The target is a TetR-like C-terminal domain-containing protein from Paenibacillus.

Target sequence: MAFYRNFDSLEQVLEEYFEPIYADIFNKTTLQTNHEQKITDLTKFFHEHSGDFQMAIESEYIQVLYKIFKSHIARLYDKIVPFPDWTGAKRSYWIDFMSAGVFEVWVMWIKNGQKESLEEISALLRLFHK

Binder, a nanobody numbered sequentially along the chain, starting sequence: QVQLQESGGGLVQAGGSLRLSCAASGSLFGVYVVGWYRQAPGKQREFVAISFSRLIGYAGSVKGRFTISRDNAKNTVYLQMNSLEPEDTAVYYCNVEKKRVNYWGQGTQVTVSA

Modelled complex:
């Protein structure tokens, strides 16, 4: 018989664990003025925590890590939306697209054993922001 | 599929220690979530300890006295129980979660006498 555990309890444990970790890197990233360095710093973060992300992937809890990640990265994208006249739905779709897209690239990199170097992944992500 | 069997329960005086073991019939490779729960007569099953990778959590009533651990080579999960109190008397259940599916043992009785 398949049962869901008490999702609120286990998800809450994950949120309490990861929230300060995400807050630390995103506080530092917010202060960085060089957007290309932000990508490199976040790529380093995913590399340094790859064991945690691999665990979440294999246990099928990766969406919890995305939920927390999105709450932080969306604020960065909100400041750099490339179309300042965009309001409402257009703005929201772009932020969600970018947030989900970058997270998935880093997750794919971790899934494949980080075959590409940190600089190769960072360069690819910088290309996607042009 | 995972089958779990607890052992190591018994009668112990207050202040004593017990080490519970939970043997898994299947491999614990790729099992990131393991835990212990307990149920006293007439009460609901309650959380005792959980290990999710390097995340470890305890119920407030056992924090500092109980330690969860695992040995993947032996496919075994442990609960070290120190400074036992009569209020710890319960049937203790091992739990693992594999790919969002929960598996439970049959339980082992722990009785702490005054």
């Amino acid at each position: 018989m398949a049962f869901y555990r008490n999702f609120d309890s286990l998800e809450q444990v994950l949120e309490e664990y990861f929230e300060p970790i995400y807050a630390d890197i995103f506080n530092k990233t917010t202060l960085q003025t060089n957007h290309e360095q932000k990508i490199t710093d976040l790529t380093k973060f995913f590399h340094e925590h790859s064991g945690d992300f691999q665990m979440a992937i294999e246990s099928e809890y990766i969406q919890v890590l995305y939920k927390i990640f999105k709450s932080h990265i969306a604020r960065l994208y909100d400041k750099i939306v490339p179309f300042p006249d965009w309001t409402g739905a257009k703005r929201s779709y772009w932020i969600d697209f970018m947030s989900a897209g970058v997270f998935e690239v880093w997750v794919m990199w971790i899934k494949n054993g980080q075959k590409e170097s940190l600089e190769e992944i960072s360069a690819l992500l910088r290309l996607f922001h042009k | 599929q995972v089958q779990l069997q607890e052992s190591g329960g018994g009668l112990v005086q207050a202040g004593g220690s017990l080490r519970l073991s939970c043997a898994a019939s299947g491999s614990l490779f790729g099992v990131y979530v393991v835990g212990w729960y307990r149920q006293a007569p007439g009460k609901q099953r309650e959380f005792v300890a959980i290990s999710f990778s390097r995340l470890i959590g305890y119920a407030g009533s056992v924090k500092g006295r109980f330690t969860i651990s695992r040995d993947n080579a032996k496919n075994t999960v442990y609960l070290q129980m120190n400074s036992l109190e009569p209020e710890d008397t319960a049937v203790y259940y091992c739990n693992v979660e594999k790919k969002r599916v929960n598996y439970w043992g049959q339980g082992t009785q722990v009785t702490v006498s005054a």

Everything said here about structure and binding comes from computation; none of it has been measured at the bench.

The first trial pairs two substitutions in the binder, Val33Tyr in CDR1 and Leu55Asp in CDR2. The model doesn't settle on a placement for the starting design, so the old contacts of Val33 and Leu55 are unknown. Honestly, the Val33Tyr, Leu55Asp mutant looks like a step backward in the predictions, and the starting sequence remains the working design. The variant has no dependable placement either. One possible reason is that Asp55 puts a negative charge where Leu55 offered a nonpolar side chain, but Tyr33 arrives at the same time and the two effects can't be separated.

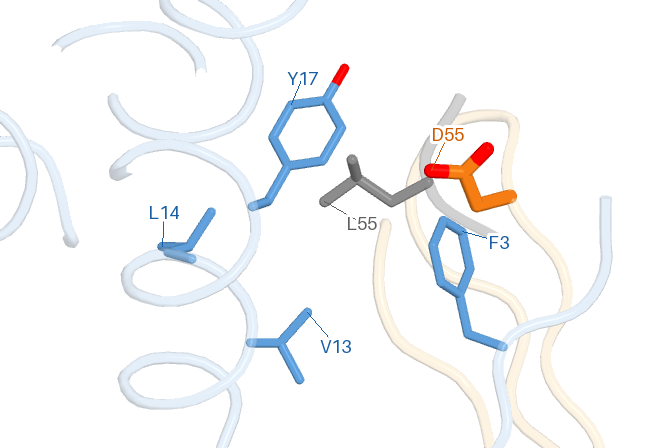
Close-up of Leu55Asp, with the old side chain in gray, the new one in orange and the target's Phe3, Val13, Leu14 and Tyr17 in blue. The close-ups each come from a single predicted structure, whose polar contacts are dashed; the discussion ignores those that don't recur across predictions.

Next comes Asn102Ser in CDR3, a swap of one small polar side chain for a smaller one. The contacts of Asn102 are again unknown, because the working design is still the unplaced starting sequence. Re: Asn102Ser on this binder, it is predicted to bind the target just like the working design, which therefore stays as it is. Ser102 makes no lasting contact with the target in the model. That fits a small effect, since neither residue is seen doing much here.

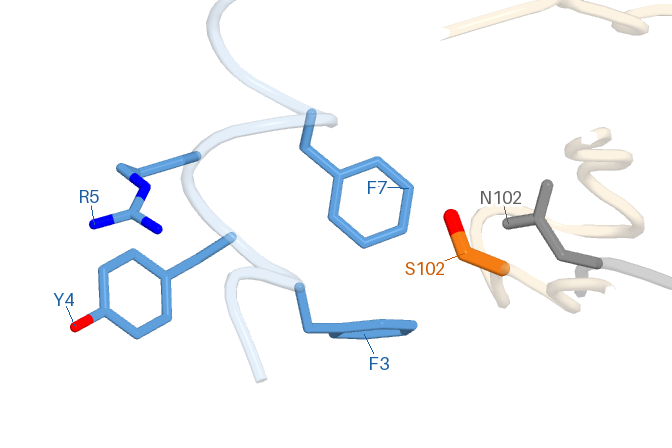
Close-up of Asn102Ser near the target's Phe3, Tyr4, Arg5 and Phe7.

This trial joins Val33Gln in CDR1 to Arg100Phe in CDR3. The first trades a nonpolar side chain for a polar one, and the second trades a positive charge for an aromatic ring. What Val33 and Arg100 touch beforehand can't be read from the model. Binding-wise, the Val33Gln, Arg100Phe variant is predicted to be impaired, and neither substitution is kept. With no reliable placement before or after, the contacts don't explain the loss or say which change causes it.

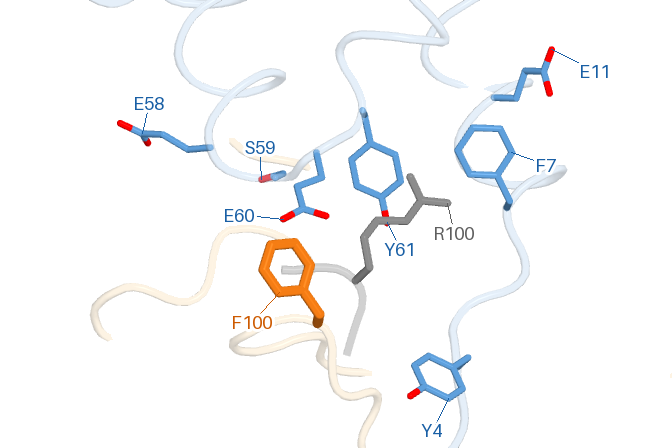
Close-up of Arg100Phe near the target's Tyr4, Phe7, Glu11, Glu58, Ser59, Glu60 and Tyr61.

Ile50Val shortens a branched nonpolar side chain in CDR2 by one carbon. The contacts of Ile50 are unknown for the same reason as before. Variant Ile50Val, predicted target affinity versus the working design: higher. Val50 is carried forward. The model now places the residue against the target's Leu10 and Val13, two nonpolar side chains on a helix. A compact nonpolar side chain plausibly suits that surface, though with no earlier placement to compare, the advantage over Ile50 itself isn't explained.

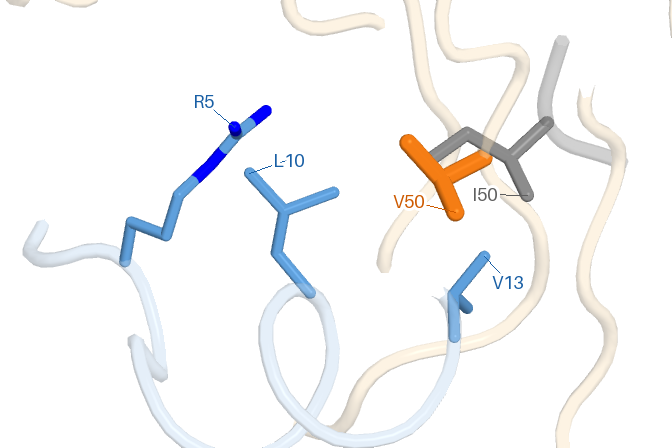
Close-up of Ile50Val near the target's Arg5, Leu10 and Val13.

Two loops change together in the next trial, with Gly57Tyr in CDR2 and Glu97Leu in CDR3. In the working design Gly57 only grazes the target's Val13, while Glu97 lies against the target's Tyr61 and hydrogen-bonds to it. Honestly, the Gly57Tyr, Glu97Leu mutant looks like a step backward by prediction, so Gly57 and Glu97 stay. The model loses its firm placement of the complex. Leu97 can't replace the hydrogen bond to Tyr61, which may be part of the cost, but the bulky Tyr57 could also contribute.

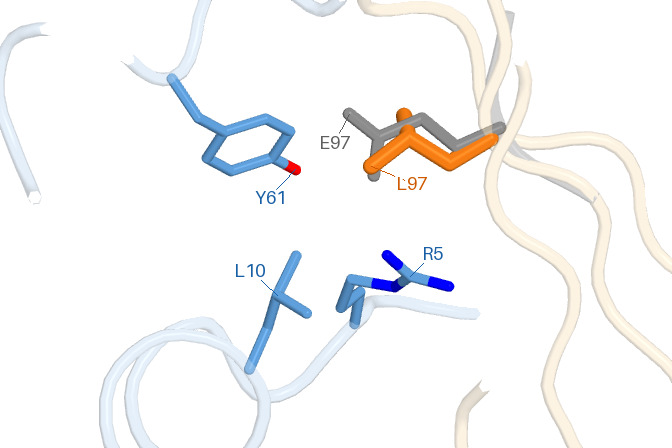
Close-up of Glu97Leu, with the variant laid onto the earlier design's pose, near the target's Arg5, Leu10 and Tyr61.

Asn102Gln returns to CDR3 and lengthens the side chain while keeping its amide. In the working design Asn102 has no lasting contact with the target. Re: Asn102Gln on this binder, the predicted binding is about as tight as before, and Asn102 is retained. Gln102 does reach the target's Arg5 and rests against it, but the binder also shifts its position. The extra contact seems to bring no net gain, perhaps because the shift offsets it.

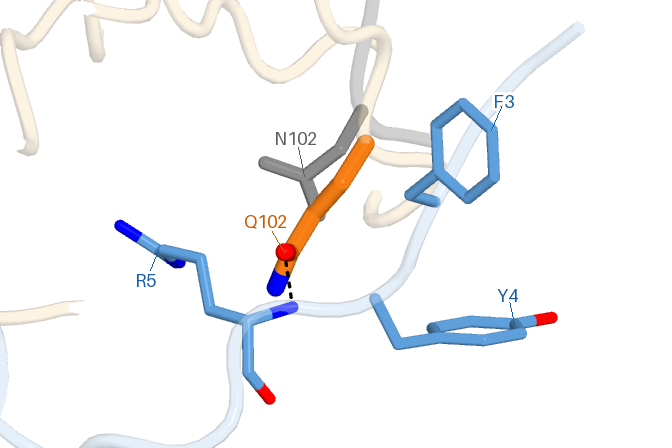
Close-up of Asn102Gln near the target's Phe3, Tyr4 and Arg5.

The following trial combines Leu55Val in CDR2 with Lys99Arg in CDR3. The binder's Leu55 sits against the target's Tyr17 and Met55, and Lys99 just grazes the target's Glu60. Binding-wise, the Leu55Val, Lys99Arg variant is predicted to be unchanged, and the working design keeps Leu55 and Lys99. Val55 still meets Tyr17 but no longer reaches Met55, while Arg99 touches Glu60 as lightly as Lys99 did. Both substitutions preserve the general chemistry, nonpolar for nonpolar and positive for positive, which probably accounts for the small effect.

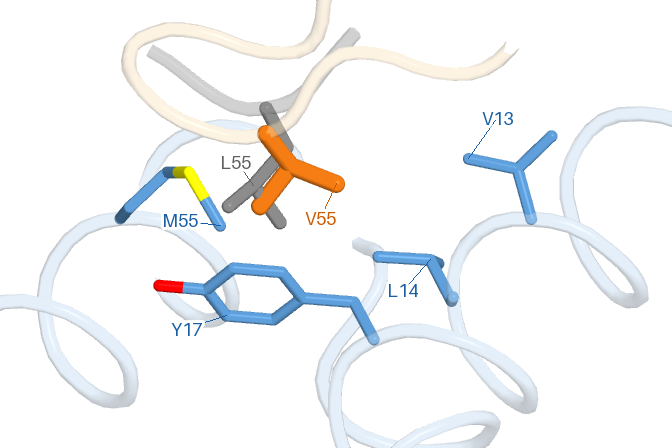
Close-up of Leu55Val near the target's Val13, Leu14, Tyr17 and Met55.

Tyr32Ser removes an aromatic ring from CDR1. Tyr32 lies against the target's Met55, Glu58 and Ser59, and also hydrogen-bonds to Glu58. Variant Tyr32Ser, predicted target affinity versus the working design: lower. Tyr32 is kept. The model can no longer place the complex firmly, so the new contacts are unknown. Ser32 is polar but much smaller, so the likely loss is the broad surface that Tyr32 lays across this part of the target.

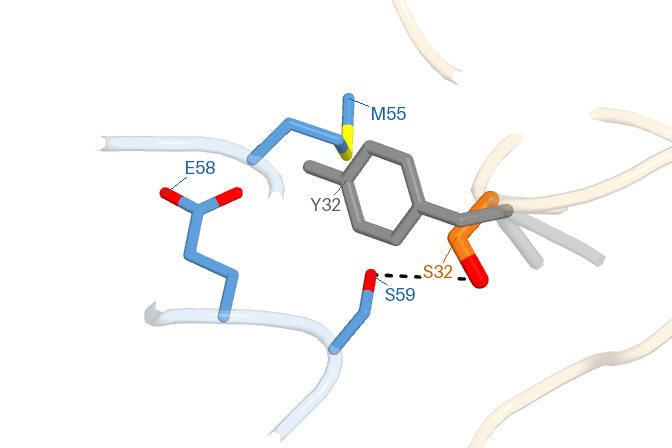
Close-up of Tyr32Ser near the target's Met55, Glu58 and Ser59.

Glu97Arg reverses the charge at a CDR3 position. Glu97 rests on the target's Tyr61 and hydrogen-bonds to it. Honestly, the Glu97Arg mutant looks like a large step backward in the predictions, and Glu97 stays in the working design. No firm placement survives the change. Arg97 is long and polar, so lack of reach or polarity is an unlikely cause. The more plausible one is the swap of a negative charge for a positive one.

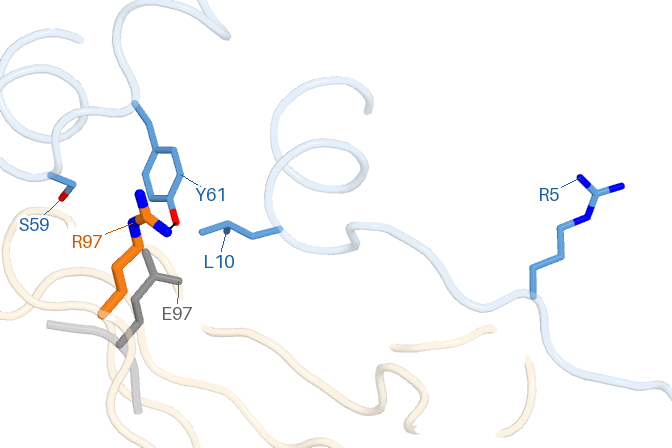
Close-up of Glu97Arg near the target's Arg5, Leu10, Ser59 and Tyr61.

CDR1 comes up again with Tyr32Val, which replaces the ring with a small branched nonpolar side chain. As before, Tyr32 covers the target's Met55, Glu58 and Ser59 and hydrogen-bonds to Glu58. Re: Tyr32Val on this binder, it is predicted to bind the target much more loosely, and the working design doesn't change. The placement is lost here too. Val32 gives up both the ring and the hydrogen-bonding group, a likely reason for the drop. Why it fares worse than Ser32 isn't something the contacts can show.

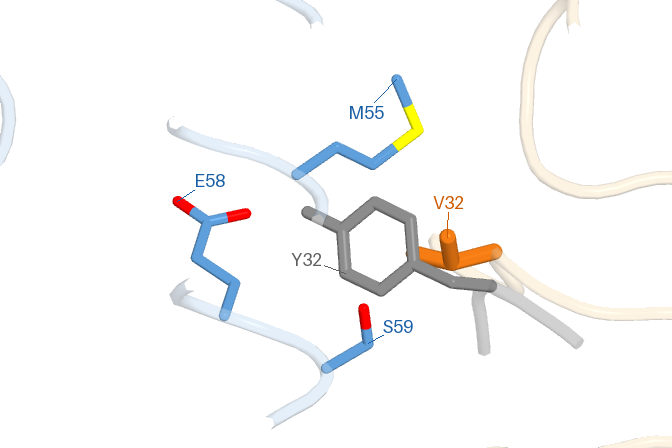
Close-up of Tyr32Val near the target's Met55, Glu58 and Ser59.

Leu55Ile keeps the size and nonpolar character of the CDR2 side chain but moves its branch point closer to the backbone. The binder's Leu55 sits against the target's Tyr17 and Met55. Binding-wise, the Leu55Ile variant is predicted to be improved, and Ile55 joins Val50 in the working design. The new side chain rests against the target's Leu14, Tyr17 and Phe18, giving up Met55. The different branching probably lets it meet more of this nonpolar and aromatic patch.

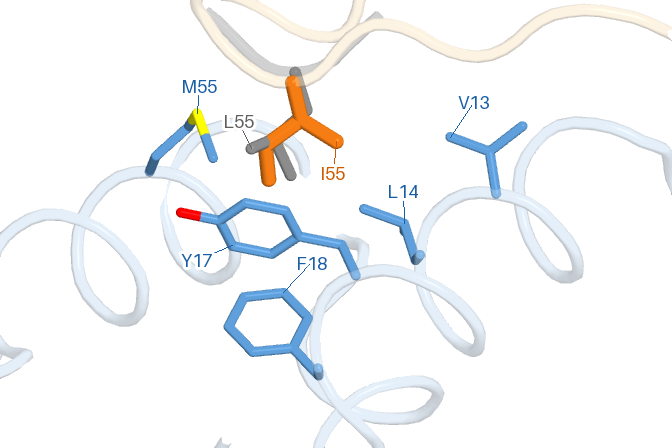
Close-up of Leu55Ile near the target's Val13, Leu14, Tyr17, Phe18 and Met55.

Ser53Gly strips the side chain from another CDR2 position. Ser53 lies against the target's Met55. Variant Ser53Gly, predicted target affinity versus the working design: higher. Gly53 is carried forward with Val50 and Ile55. Gly53 itself only skims Met55, but the neighboring Phe52 now reaches the target's Ala56. Removing a small polar side chain may give Phe52 room to settle, so the gain seems to come from the neighbor rather than from Gly53's own contacts.

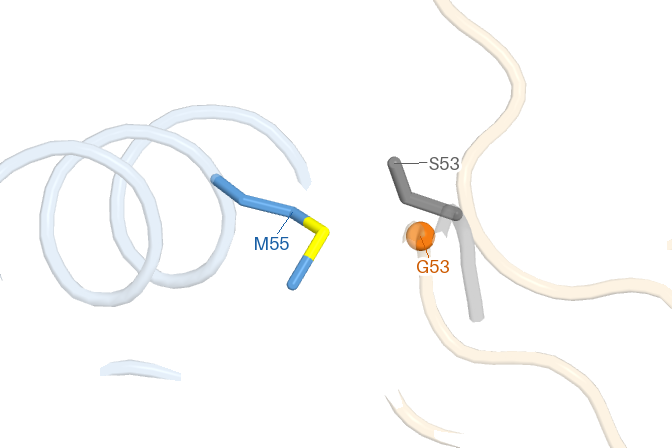
Close-up of Ser53Gly near the target's Met55.

Val50Gly removes the side chain at the CDR2 position that rests on the target's Leu10 and Val13. Honestly, the Val50Gly mutant looks like a step backward by prediction, and Val50 remains. Gly50 keeps only a light touch on Leu10. Elsewhere, the binder's Arg100 gains a salt bridge with the target's Glu11, which evidently doesn't make up the difference. The likely reason is the lost nonpolar contact, since Gly50 has no side chain to supply it.

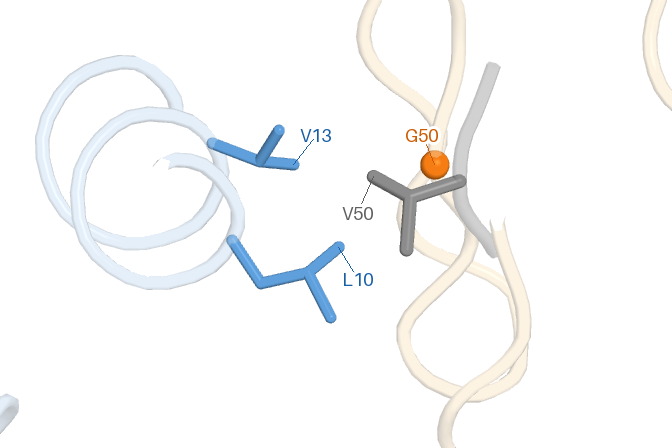
Close-up of Val50Gly near the target's Leu10 and Val13.

Val33Tyr reappears, this time with Asn95Arg in CDR3. Val33 sits against the target's Leu10, and Asn95 has no lasting contact. Re: Val33Tyr, Asn95Arg on this binder, it is predicted to bind the target more loosely, and both original residues stay. Tyr33 keeps Leu10 and adds Tyr61, while Arg95 still touches nothing for long. But the binder shifts, Tyr32 loses its contact with Ser59, and Phe52 loses Ala56. The larger side chains may force that shift, though the pair can't be untangled.

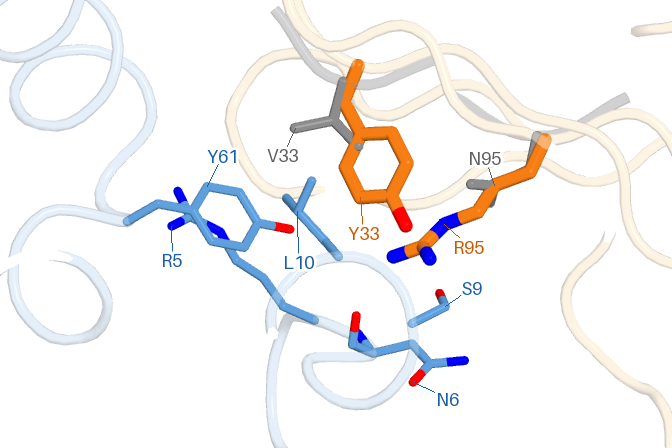
Close-up of Val33Tyr and Asn95Arg near the target's Arg5, Asn6, Ser9, Leu10 and Tyr61.

Now Tyr32Asp in CDR1 is paired with Phe52Tyr in CDR2. Tyr32 still covers Met55, Glu58 and Ser59 and hydrogen-bonds to Glu58; Phe52 spreads over the target's Leu10, Leu14, Met55, Ala56, Ser59 and Tyr61. Binding-wise, the Tyr32Asp, Phe52Tyr variant is predicted to be about unchanged, so the working design keeps Tyr32 and Phe52. Asp32 makes no lasting contact. Tyr52 touches Leu14, Met55 and Ser59 and adds a hydrogen bond to Ser59, while the binder's Val31 now meets Met55 and Glu58. These gains may offset what is lost, but the pair doesn't show what either substitution does alone.

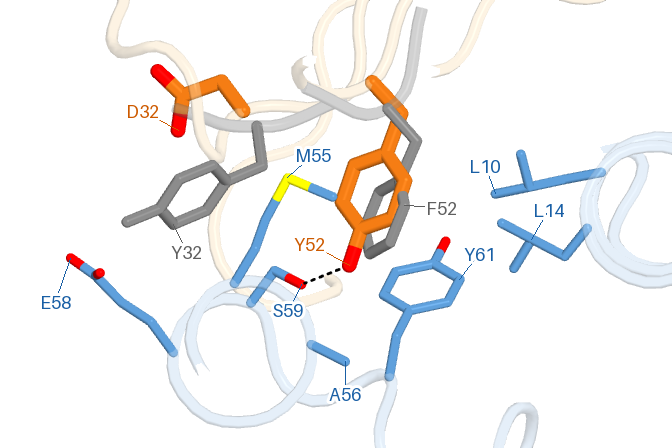
Close-up of Phe52Tyr and Tyr32Asp near the target's Leu10, Leu14, Met55, Ala56, Glu58, Ser59 and Tyr61.

Ile55Tyr puts a large aromatic ring where Ile55 rests against the target's Leu14, Tyr17 and Phe18. Variant Ile55Tyr, predicted target affinity versus the working design: much lower. Ile55 stays. Tyr55 meets Val13 and Tyr17 instead, and the binder shifts. Lys99 gains contact with Glu60 and Arg100 a salt bridge with Glu11, but Phe47 loses Ser9, Val50 loses Leu10 and Phe52 loses Ala56. The ring is probably too bulky for the space that Ile55 fills, pushing neighboring contacts apart.

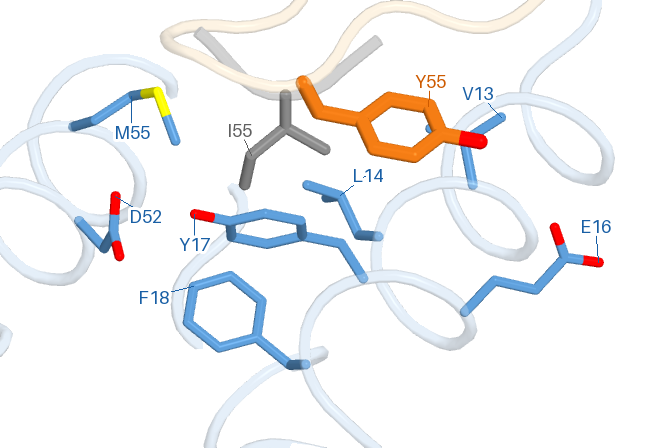
Close-up of Ile55Tyr near the target's Val13, Leu14, Glu16, Tyr17, Phe18, Asp52 and Met55.

The next pair is Phe29Ser in CDR1 and Val50Ile in CDR2, the latter restoring the residue found in the starting sequence. Phe29 has no lasting contact with the target, and Val50 rests on Leu10 and Val13. Honestly, the Phe29Ser, Val50Ile mutant looks like an improvement in the predictions, and both substitutions enter the working design. Ser29 still touches nothing for long, while Ile50 sits against Ser9 and Leu10. The binder's Arg54 gains a hydrogen bond to His49 and Ile55 meets Asp52, although Phe52 loses Ser59. The new contacts around CDR2 plausibly help, but the credit can't be divided between the two substitutions.

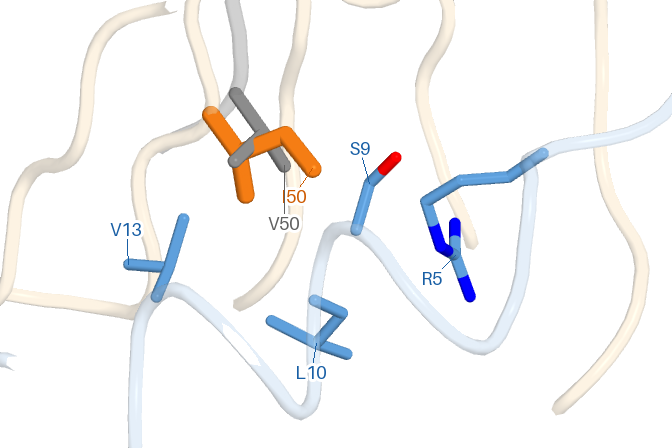
Close-up of Val50Ile near the target's Arg5, Ser9, Leu10 and Val13.

Arg100Ile replaces a long, positively charged CDR3 side chain with a nonpolar one. Arg100 lies against the target's Glu60 and Tyr61 and hydrogen-bonds to the backbone of Glu60. Re: Arg100Ile on this binder, the predicted binding is much the same as the working design's, and Arg100 is kept. Ile100 still rests on Glu60 but loses Tyr61 and the hydrogen bond, while Ile50 gains Val13. That added nonpolar contact may compensate, which would suggest that the charge at position 100 isn't essential.

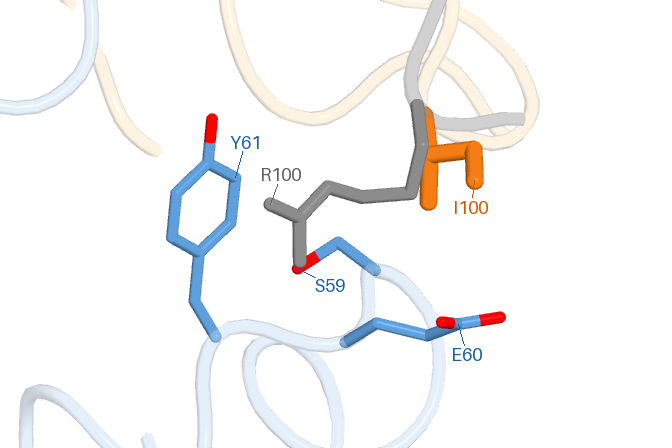
Close-up of Arg100Ile near the target's Ser59, Glu60 and Tyr61.

The overall best is the working design carrying Phe29Ser, Ser53Gly and Leu55Ile, with Ile50 as in the starting sequence. It is predicted to bind far better than the start, and the model now places it with confidence.

Best design, full sequence: QVQLQESGGGLVQAGGSLRLSCAASGSLSGVYVVGWYRQAPGKQREFVAISFGRIIGYAGSVKGRFTISRDNAKNTVYLQMNSLEPEDTAVYYCNVEKKRVNYWGQGTQVTVSA

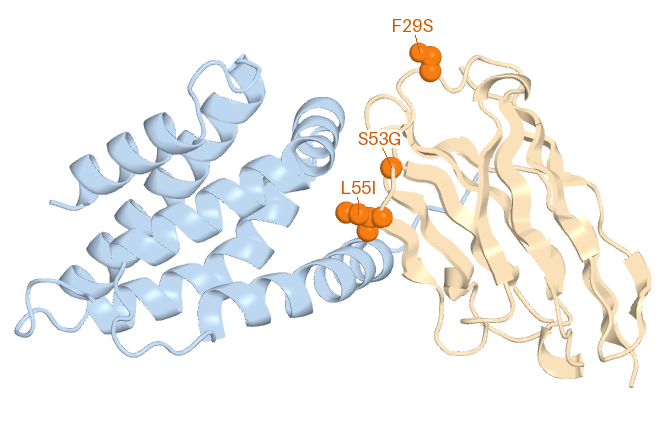
The whole final complex, with the target in pale blue, the binder in pale orange and the side chains that differ from the start as orange spheres.

What this target seems to want first is a well-fitted nonpolar CDR2. At position 55 the predictions favor Ile, which meets Leu14, Tyr17, Phe18 and Asp52 in the final model. Tyr is too disruptive there, and Asp fares badly in a pair. Position 50 needs a branched nonpolar side chain: Val and Ile both appear in improved designs, while Gly loses ground. Gly at 53 is favored, apparently because it helps Phe52, which lies against Leu14, Met55, Ala56 and Tyr61.

Around that core, the predictions favor Tyr32 for its contacts with Met55, Glu58 and Ser59. Ser and Val both weaken binding there, though Asp is tolerated when Phe52Tyr comes with it. Glu97 is best left acidic: it hydrogen-bonds to Tyr61 and forms a salt bridge with Arg5 in the final model. Arg at 97 is strongly disfavored, and Leu does poorly in its pair. Val33 touches Arg5 and Leu10, and every variant tried there does worse, but always with a second substitution.

Other positions look more forgiving. Asn102 hydrogen-bonds to Arg5 in the final model, yet Ser and Gln score no differently in earlier designs. Arg100 can become Ile without a clear predicted loss. Arg54 makes a salt bridge with Asp52 and hydrogen bonds to Tyr17 and His49, and the framework residues Phe47 and Trp104 also contribute contacts. None of these three is tested by substitution, so keeping them is a sensible precaution rather than a demonstrated need.